# Mutating a minibinder against a Lactobacillus bacteriocin immunity protein

The starting design is a 93-residue minibinder that rests several strands, a loop and a helix against its target, a bacteriocin immunity protein from Lactobacillus.

Target sequence: MKLVHGFLVVLKSGVNGGKNMKNPMEGVGTHPDISPKDNEFMIKVRELVDSDPDLLGNSDIMKLVKVALFRAGKNEPVHEIANELDDGLSGYLAKNDFKAPAGVKKLQAELQKYIEV

Starting binder sequence: SPGEELVEAVLIEFEDEDGNEVVLPIEVYLDPETGQFHVKAPLRHLGKVYPPNMPYRIKSEDEEMQRRQIEDIILDVLESSIDYLQYEAEKAQ

Predicted starting complex, target first:
């Protein structure tokens, strides 16, 4: 049992011993494959933040990033995701410009590839 | 998809801000063709939305390190789901 973000969480593994756990996707149509653009977006953004301790350790930035990645995993349009993430990062910079990690601007530069076309 | 192997399944139960019990089954598949783990994580709060399919590049061929990565992936999906639910709630206001 784990506490995560103020929620009470109960973890049970179903692979080796869960006889009562059913995959709720059983009998339902499969989730569509992630589009190549959404897949690329997720891998690139994750790579950037995982390689930068100042981004990975920043909870405000990582909340924005995690939402963006989750939306991409649902095949939402990448240009919308990238634009909203970029807006959120710009808001962070407006409040923290002199203390903001350099990686924020690098992340925004990567996002431009998905916003413009 | 064909060739994927189920490598972990967990059931996560938590209470949302309205007191509703949420049950989130998380499955992690190994796709050797792409060198990725694929997470399939249906969220009941997002019941009108097909559960996300999230790719993660495999960091190591070592089985112990893969086990550690799978644990990290499960936590990442949980945290992202909570953050996403909060984002959706704020957007609806």
């Amino acid at each position: 049992m784990k506490l995560v973000h103020g929620f009470l969480v109960v973890l049970k593994s179903g692979v080796n011993g869960g006889k009562n756990m059913k995959n709720p996707m059983e009998g339902v149509g499969t989730h569509p494959d992630i589009s190549p653009k959404d897949n690329e977006f997720m891998i690139k953004v994750r790579e950037l933040v995982d390689s930068d301790p100042d981004l990975l350790g920043n909870s405000d930035i990582m909340k924005l990033v995690k939402v963006a990645l989750f939306r991409a995993g649902k095949n939402e349009p990448v240009h919308e995701i990238a634009n909203e993430l970029d807006d959120g990062l710009s808001g962070y910079l407006a409040k923290n410009d002199f203390k903001a990690p350099a990686g924020v601007k690098k992340l925004q530069a990567e996002l431009q590839k998905y916003i413009e076309v | 998809s064909p060739g994927e192997e189920l490598v972990e399944a967990v059931l996560i139960e938590f209470e949302d801000e309205d007191g509703n019990e949420v049950v989130l089954p998380i499955e992690v598949y190994l796709d050797p063709e792409t060198g990725q783990f694929h997470v399939k994580a249906p969220l009941r709060h997002l019941g009108k939305v097909y559960p996300p399919n999230m790719p993660y590049r495999i960091k190591s061929e070592d089985e112990e390190m893969q086990r550690r990565q799978i644990e990290d992936i499960i936590l990442d999906v949980l945290e992202s789901s909570i953050d996403y639910l909060q984002y959706e709630a704020e957007k609806a206001q």

The binder's first strand pairs with the target's N-terminal segment, with backbone hydrogen bonds from binder A9, L11 and E13 to target G14, K12 and V10. Binder residues P51 to R57 run across the target loop carrying H31 and I34 and onto the neighboring helices. The binder's helix covers target V4, H5 and F7, along with the surface from K66 to K74.

All structures and mutation effects here come from computed models and their interface scores, with nothing measured in the lab.

## Step 1: Y87E

Binder Y87, on the helix, lies against target V67 and R71 and hydrogen-bonds to R71 and E84. With glutamate in its place, the design is far inferior by the score, and the start remains the running best.

The variant cannot be placed reliably on the target. Glutamate could in principle pair with target R71, but it probably loses the ring's packing and brings a negative charge close to target E84.

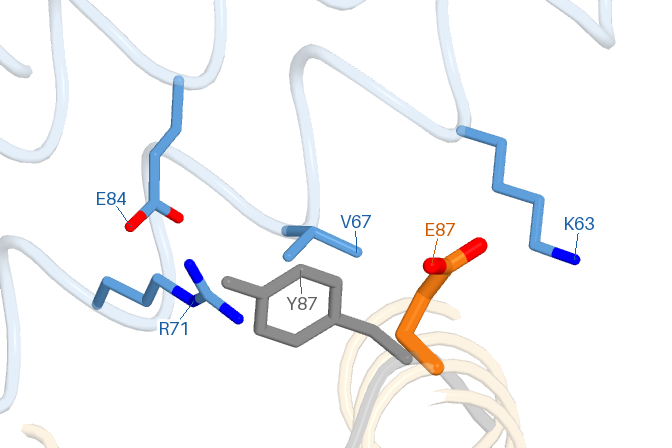
Y87E with the old side chain in gray, the new one in orange, and target K63, V67, R71 and E84 in blue. Throughout, dashed lines are the polar contacts of just the one model drawn; the text goes by what most predictions agree on, which may be fewer bonds.

## Step 2: Y84W

Tryptophan replaces binder Y84, a helix residue that contacts target F70 and R71 and hydrogen-bonds to K74. By the score, the result is far inferior to the running best.

No dependable complex emerges. Tryptophan is still aromatic, but it is bulkier and lacks the hydroxyl, so the site may depend on tyrosine's particular shape and hydrogen bonding.

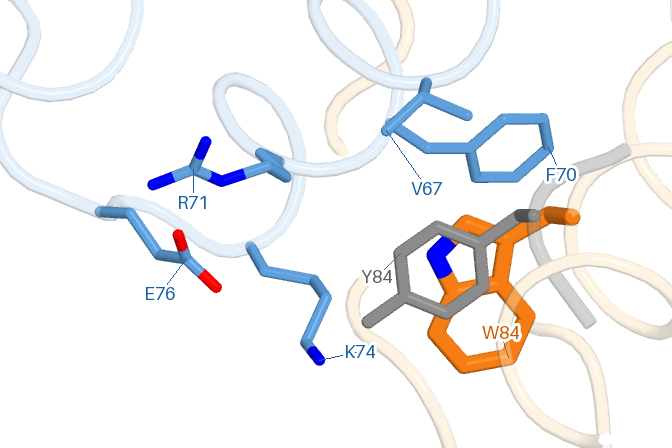
Y84W beside target V67, F70, R71, K74 and E76.

## Step 3: K40H

Binder K40, in the third strand, has no consistent partner on the target. Changing it to histidine gives a design that is far inferior by the score.

Its binding mode is uncertain, and the starting contacts do not explain why.

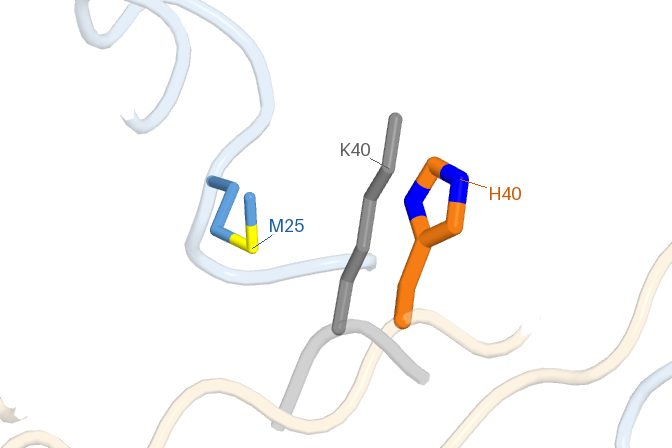
K40H overlaid on the earlier design's pose, near target M25.

## Step 4: E8D

This mutation shortens binder E8, a first-strand residue that only grazes target S13 and V15. The variant is far inferior by the score.

The model finds no convincing placement. Since the charge is unchanged, one possible cause is aspartate's lower preference for strands, which could unsettle the edge that pairs with the target.

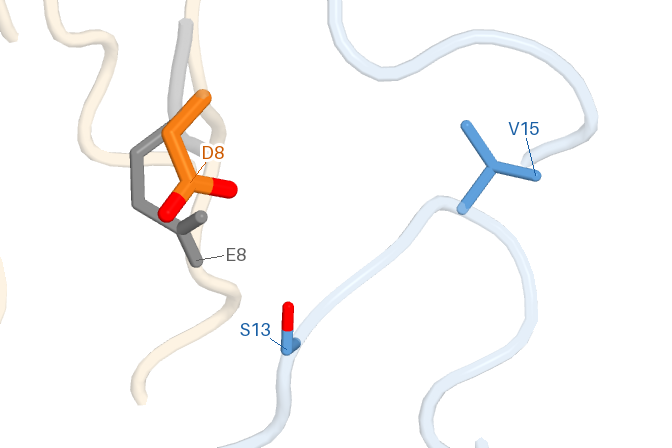
E8D with target S13 and V15.

## Step 5: L75E

Binder L75 belongs to the helix and makes no lasting contact with the target. Glutamate here is far inferior by the score.

The complex is left poorly defined, and there is no direct contact to blame. If the leucine helps hold the helix against the binder's own sheet, a charge could disturb that packing.

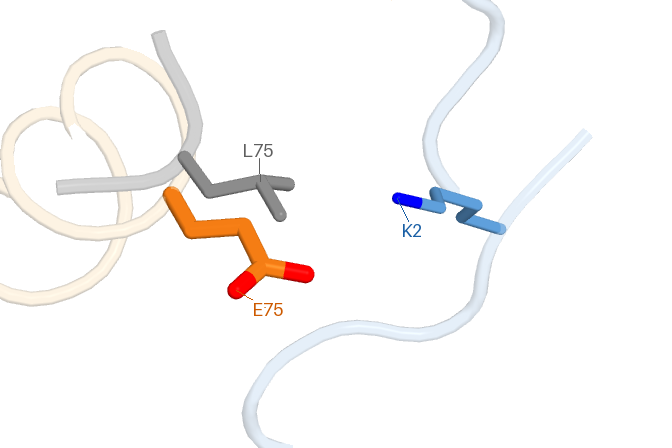
L75E superimposed on the earlier design's pose, with target K2.

## Step 6: Q36Y

In the third strand, binder Q36 brushes target N39 and I43. Swapping it for tyrosine leaves the design far inferior to the running best by the score.

There is no trustworthy structure from which to read new contacts. A light contact need not mean spare room, and the rigid ring may crowd the target helix where glutamine can bend away.

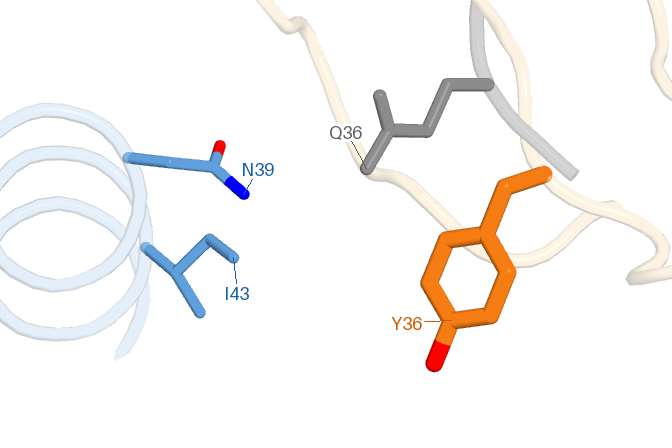
Q36Y next to target N39 and I43.

## Step 7: L11K

Lysine takes the place of binder L11, whose backbone hydrogen-bonds to that of target K12 in the strand pairing. By the score, this design is far inferior.

It has no well-defined position on the target. Lysine can make the same backbone bond, so the side chain is the likelier cause, perhaps through lost hydrophobic surface or repulsion from target K12.

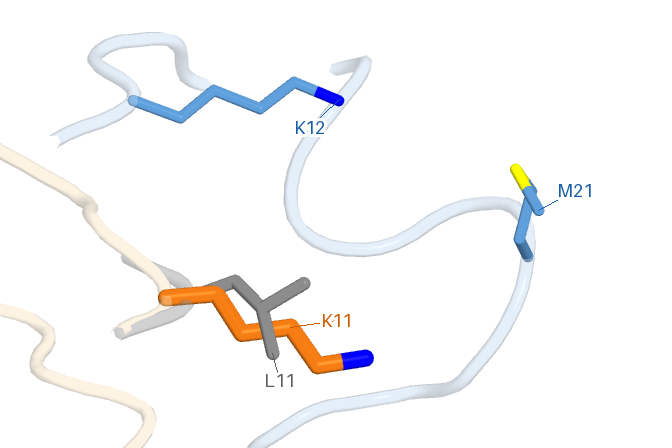
L11K with target K12 and M21.

## Step 8: V10H

Next along the same strand, binder V10 rests against target S13. The histidine variant is far inferior by the score.

The prediction does not settle on a reliable arrangement. A larger, more polar ring may be hard to accommodate where the two chains run so close together.

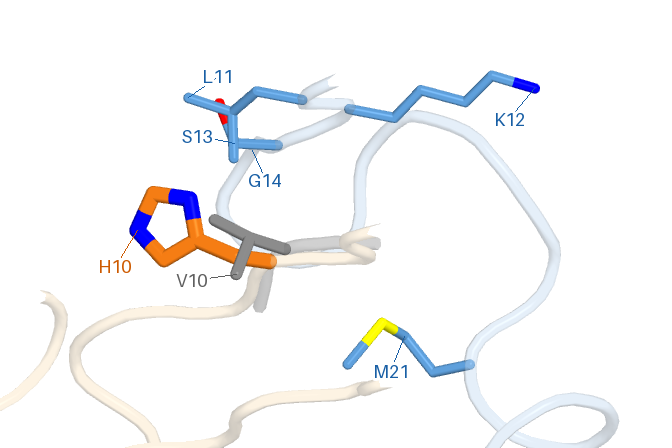
V10H alongside target L11, K12, S13, G14 and M21.

## Step 9: L46I

Binder L46, a loop residue without a persistent target contact, becomes its isomer isoleucine. The outcome is far inferior by the score.

No credible bound structure results, and the contacts offer no explanation. Moving the side-chain branch closer to the backbone might alter the loop's shape.

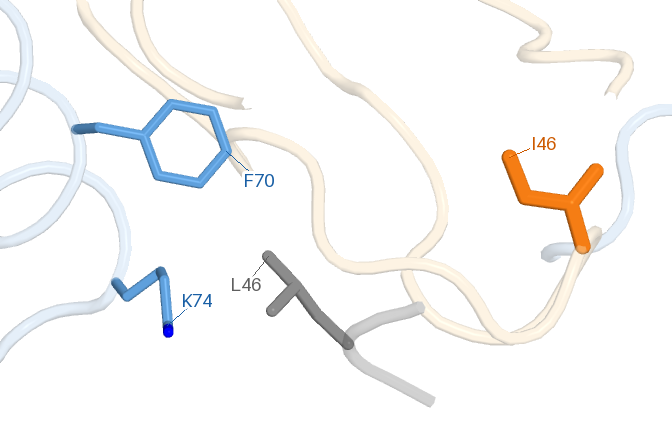
L46I laid onto the earlier design's pose, with target F70 and K74.

## Step 10: N53M

Binder N53, in the sixth strand, sits against target I34 and shares a backbone hydrogen bond with target G73. With methionine there, the design is far inferior by the score.

Its placement is too uncertain to interpret. A short polar side chain probably suits this spot close to the target's backbone, while methionine is longer and lacks the amide's hydrogen-bonding ability.

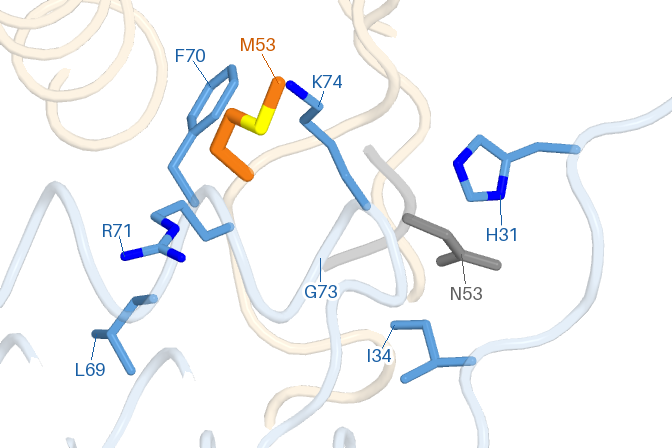
N53M overlaid on the earlier design's pose, among target residues including H31, I34, F70 and G73.

## Step 11: V49E

This step puts glutamate at binder V49, a fifth-strand residue in marginal contact with target K74. It is far inferior by the score, so the starting design is still the running best.

No reliable complex supports a salt bridge to that lysine. Losing a strand-favoring valine may cost more than an exposed charge pair could return.

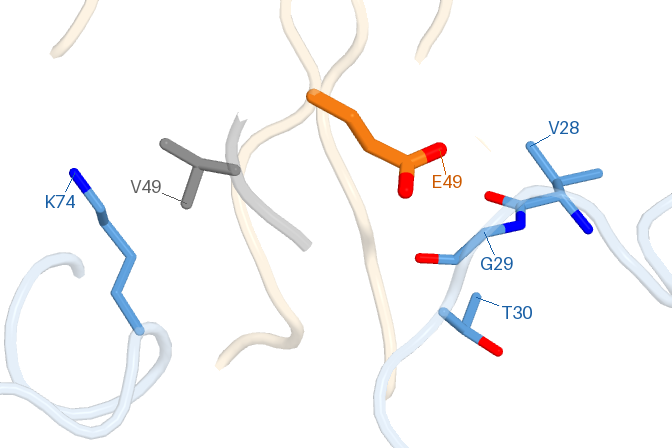
V49E with target V28, G29, T30 and K74.

## Step 12: P52A

Binder P52 lies in the loop just before the sixth strand, touching target F70 and G73. Alanine here is far superior by the score, and P52A is carried forward in the new running best.

A52 keeps the contact with target F70, and its backbone hydrogen-bonds to target H31. Elsewhere, binder E27 now meets target M25, binder R44 hydrogen-bonds to the backbone of target P24, and binder E79 adds packing against target K66. Binder M54 loses target L69, and binder S81 loses target F70.

Proline restricts the backbone and has no amide hydrogen to donate. Alanine lifts both limits, which plausibly lets the loop settle against target H31 and the surrounding interface adjust.

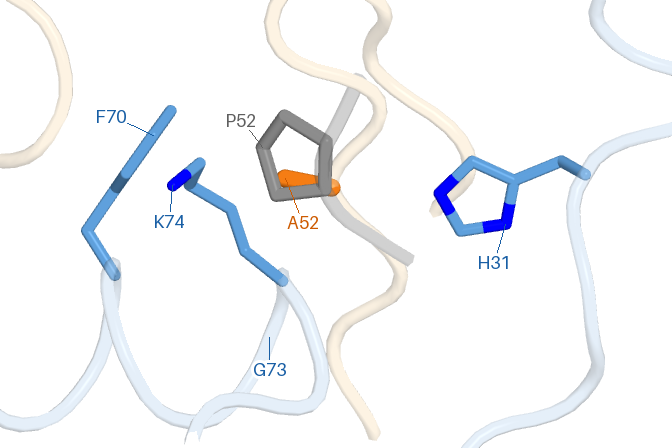
P52A with target H31, F70, G73 and K74.

## Step 13: S80T

On the helix of the running best, binder S80 only skims target K66 and F70. The threonine variant is superior by the score, making P52A + S80T the running best.

T80 now sits firmly against both residues. Binder Q36 gains packing with target I43, and binder P42 with target H31. The hydrogen bond from binder R44 to target P24 disappears, as does the packing of binder L78 with target V9 and of binder E79 with target K66.

Threonine's extra methyl group likely fills a small gap between the phenyl ring and the lysine's hydrocarbon stem.

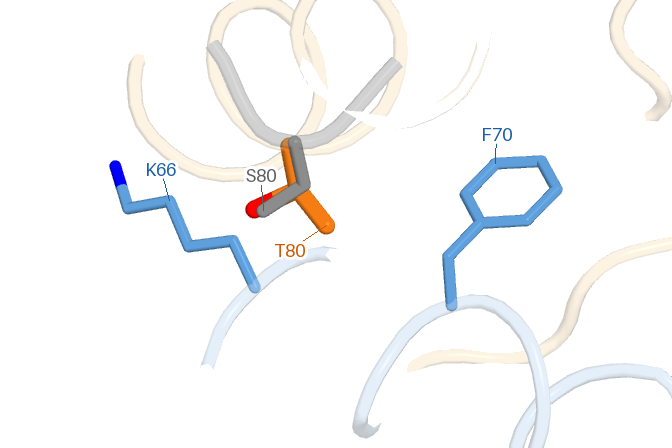
S80T beside target K66 and F70.

## Step 14: M54F

Binder M54, in the sixth strand, contacts target F70 in the running best. Phenylalanine is about level by the score, and methionine stays.

F54 retains target F70 and also reaches G73. The position seems to accept either hydrophobic side chain, with no evident benefit from the added contact.

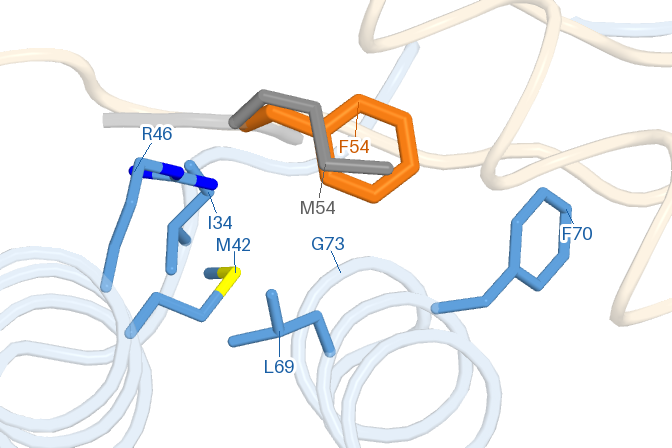
M54F among target I34, M42, R46, L69, F70 and G73.

## Step 15: A9T

Binder A9, in the first strand, pairs with target G14 in the starting design but has no stable target contact in the running best. Mutated to threonine, it gives a design far inferior by the score.

The variant lacks a dependable binding mode, which the contacts do not account for. Threonine normally suits strands, so its extra bulk is a possible cause.

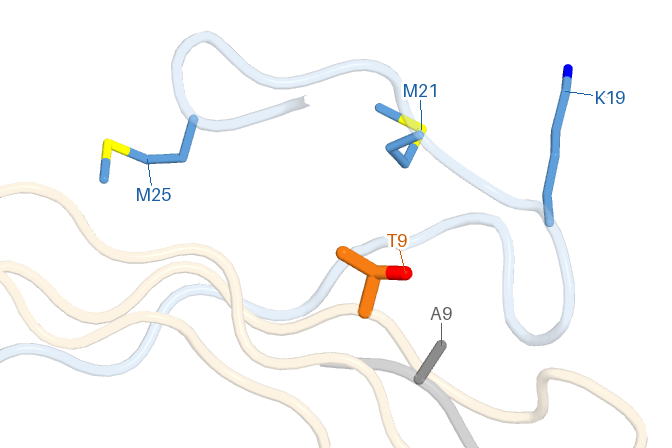
A9T with target K19, M21 and M25.

## Step 16: V10A

Binder V10 no longer holds a regular contact with the target in the running best. Trimming it to alanine leaves the design essentially tied by the score, and valine is retained.

A10 lightly brushes target S13, M21 and P24, while binder R57 loses its packing against target I43. Together with V10H, this suggests that the position tolerates a smaller side chain more readily than a large polar one, although the two mutations are made in different backgrounds.

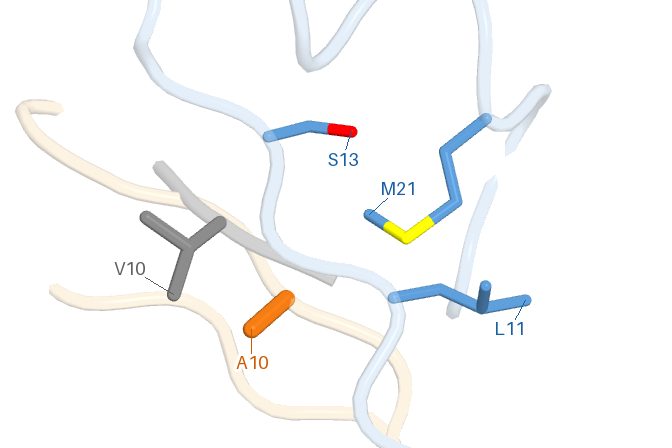
V10A near target L11, S13 and M21.

## Step 17: D83L

Leucine replaces binder D83, a helix residue that leans on target K66. The variant is neither clearly superior nor inferior by the score, and the running best is unchanged.

L83 contacts target H5, K63 and K66. Binder D16 gains contact with target F7 and binder E90 forms a salt bridge with target K63, while binder R57 gives up target I43. The broader packing may simply offset the loss of a negative charge beside the target's lysines.

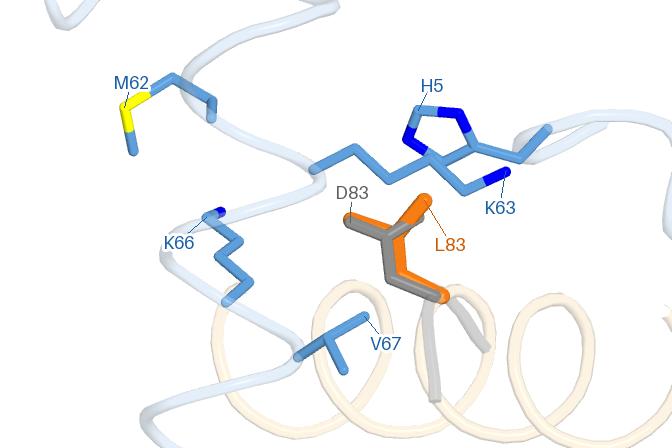
D83L with target H5, M62, K63, K66 and V67.

## Step 18: T80W

Binder T80, nestled against target K66 and F70, is enlarged to tryptophan. By the score this is far inferior to the running best, and threonine stays.

The binder can no longer be positioned with confidence. Serine, threonine and tryptophan together point to a small space that has room for a methyl group but probably not for an indole ring.

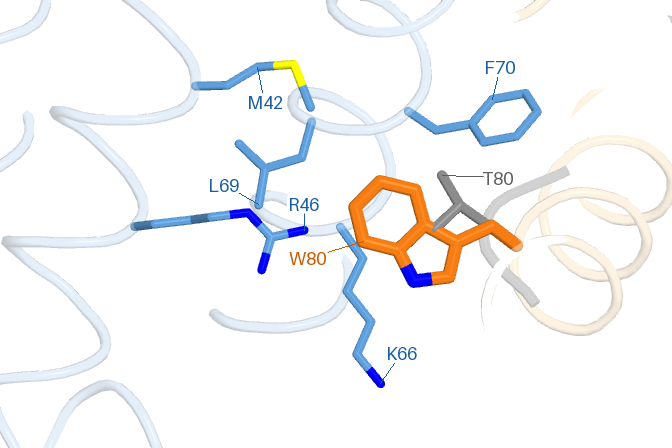
T80W among target M42, R46, K66, L69 and F70.

## The resulting design

The overall best is P52A + S80T, which is far superior to the start by the score and has a confidently predicted interface.

Final binder sequence: SPGEELVEAVLIEFEDEDGNEVVLPIEVYLDPETGQFHVKAPLRHLGKVYPANMPYRIKSEDEEMQRRQIEDIILDVLETSIDYLQYEAEKAQ

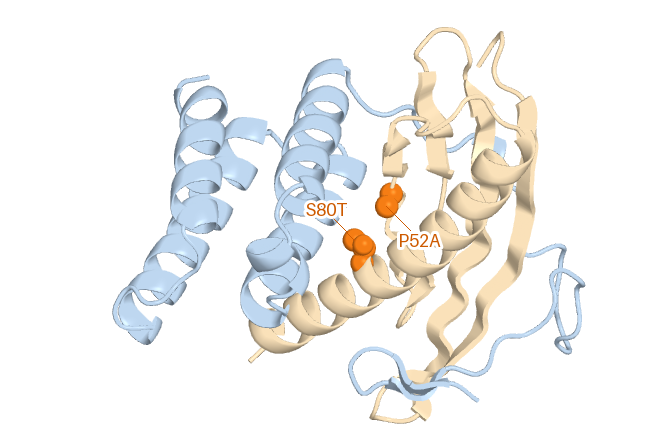
The whole final complex, with the target in pale blue, the binder in pale orange, and the side chains changed by P52A + S80T as orange spheres.

## What this target wants from a binder

The predictions favor a close fit around target F70 and the nearby basic residues K66, R71 and K74. On the binder's helix, that means tyrosines at 84 and 87 and a small branched side chain, threonine, at 80. Acidic binder residues D76 and E79 form salt bridges with target K66, and binder I82 covers target V4 and H5.

Binder residues 51 to 57 carry the adjoining patch. The models prefer alanine to proline at 52, where the backbone bonds to target H31. They favor asparagine at 53, which in the final complex hydrogen-bonds to the backbone of target P32 and G73, and accept methionine or phenylalanine at 54. Binder P55 fits against target I34, N39, M42 and I43, and binder R57 supplies a positive charge for target E47.

The predictions argue against large rings at binder positions 10, 36 and 80, tryptophan at 84, and the new charges tried at 11, 49, 75 and 87. Extra hydrophobic contact at 54 or 83 brings no clear gain in predicted binding. Binder positions with little direct contact also call for care, since even mild changes at 8, 9 and 46 are strongly disfavored, possibly because they shape the fold that presents the interface.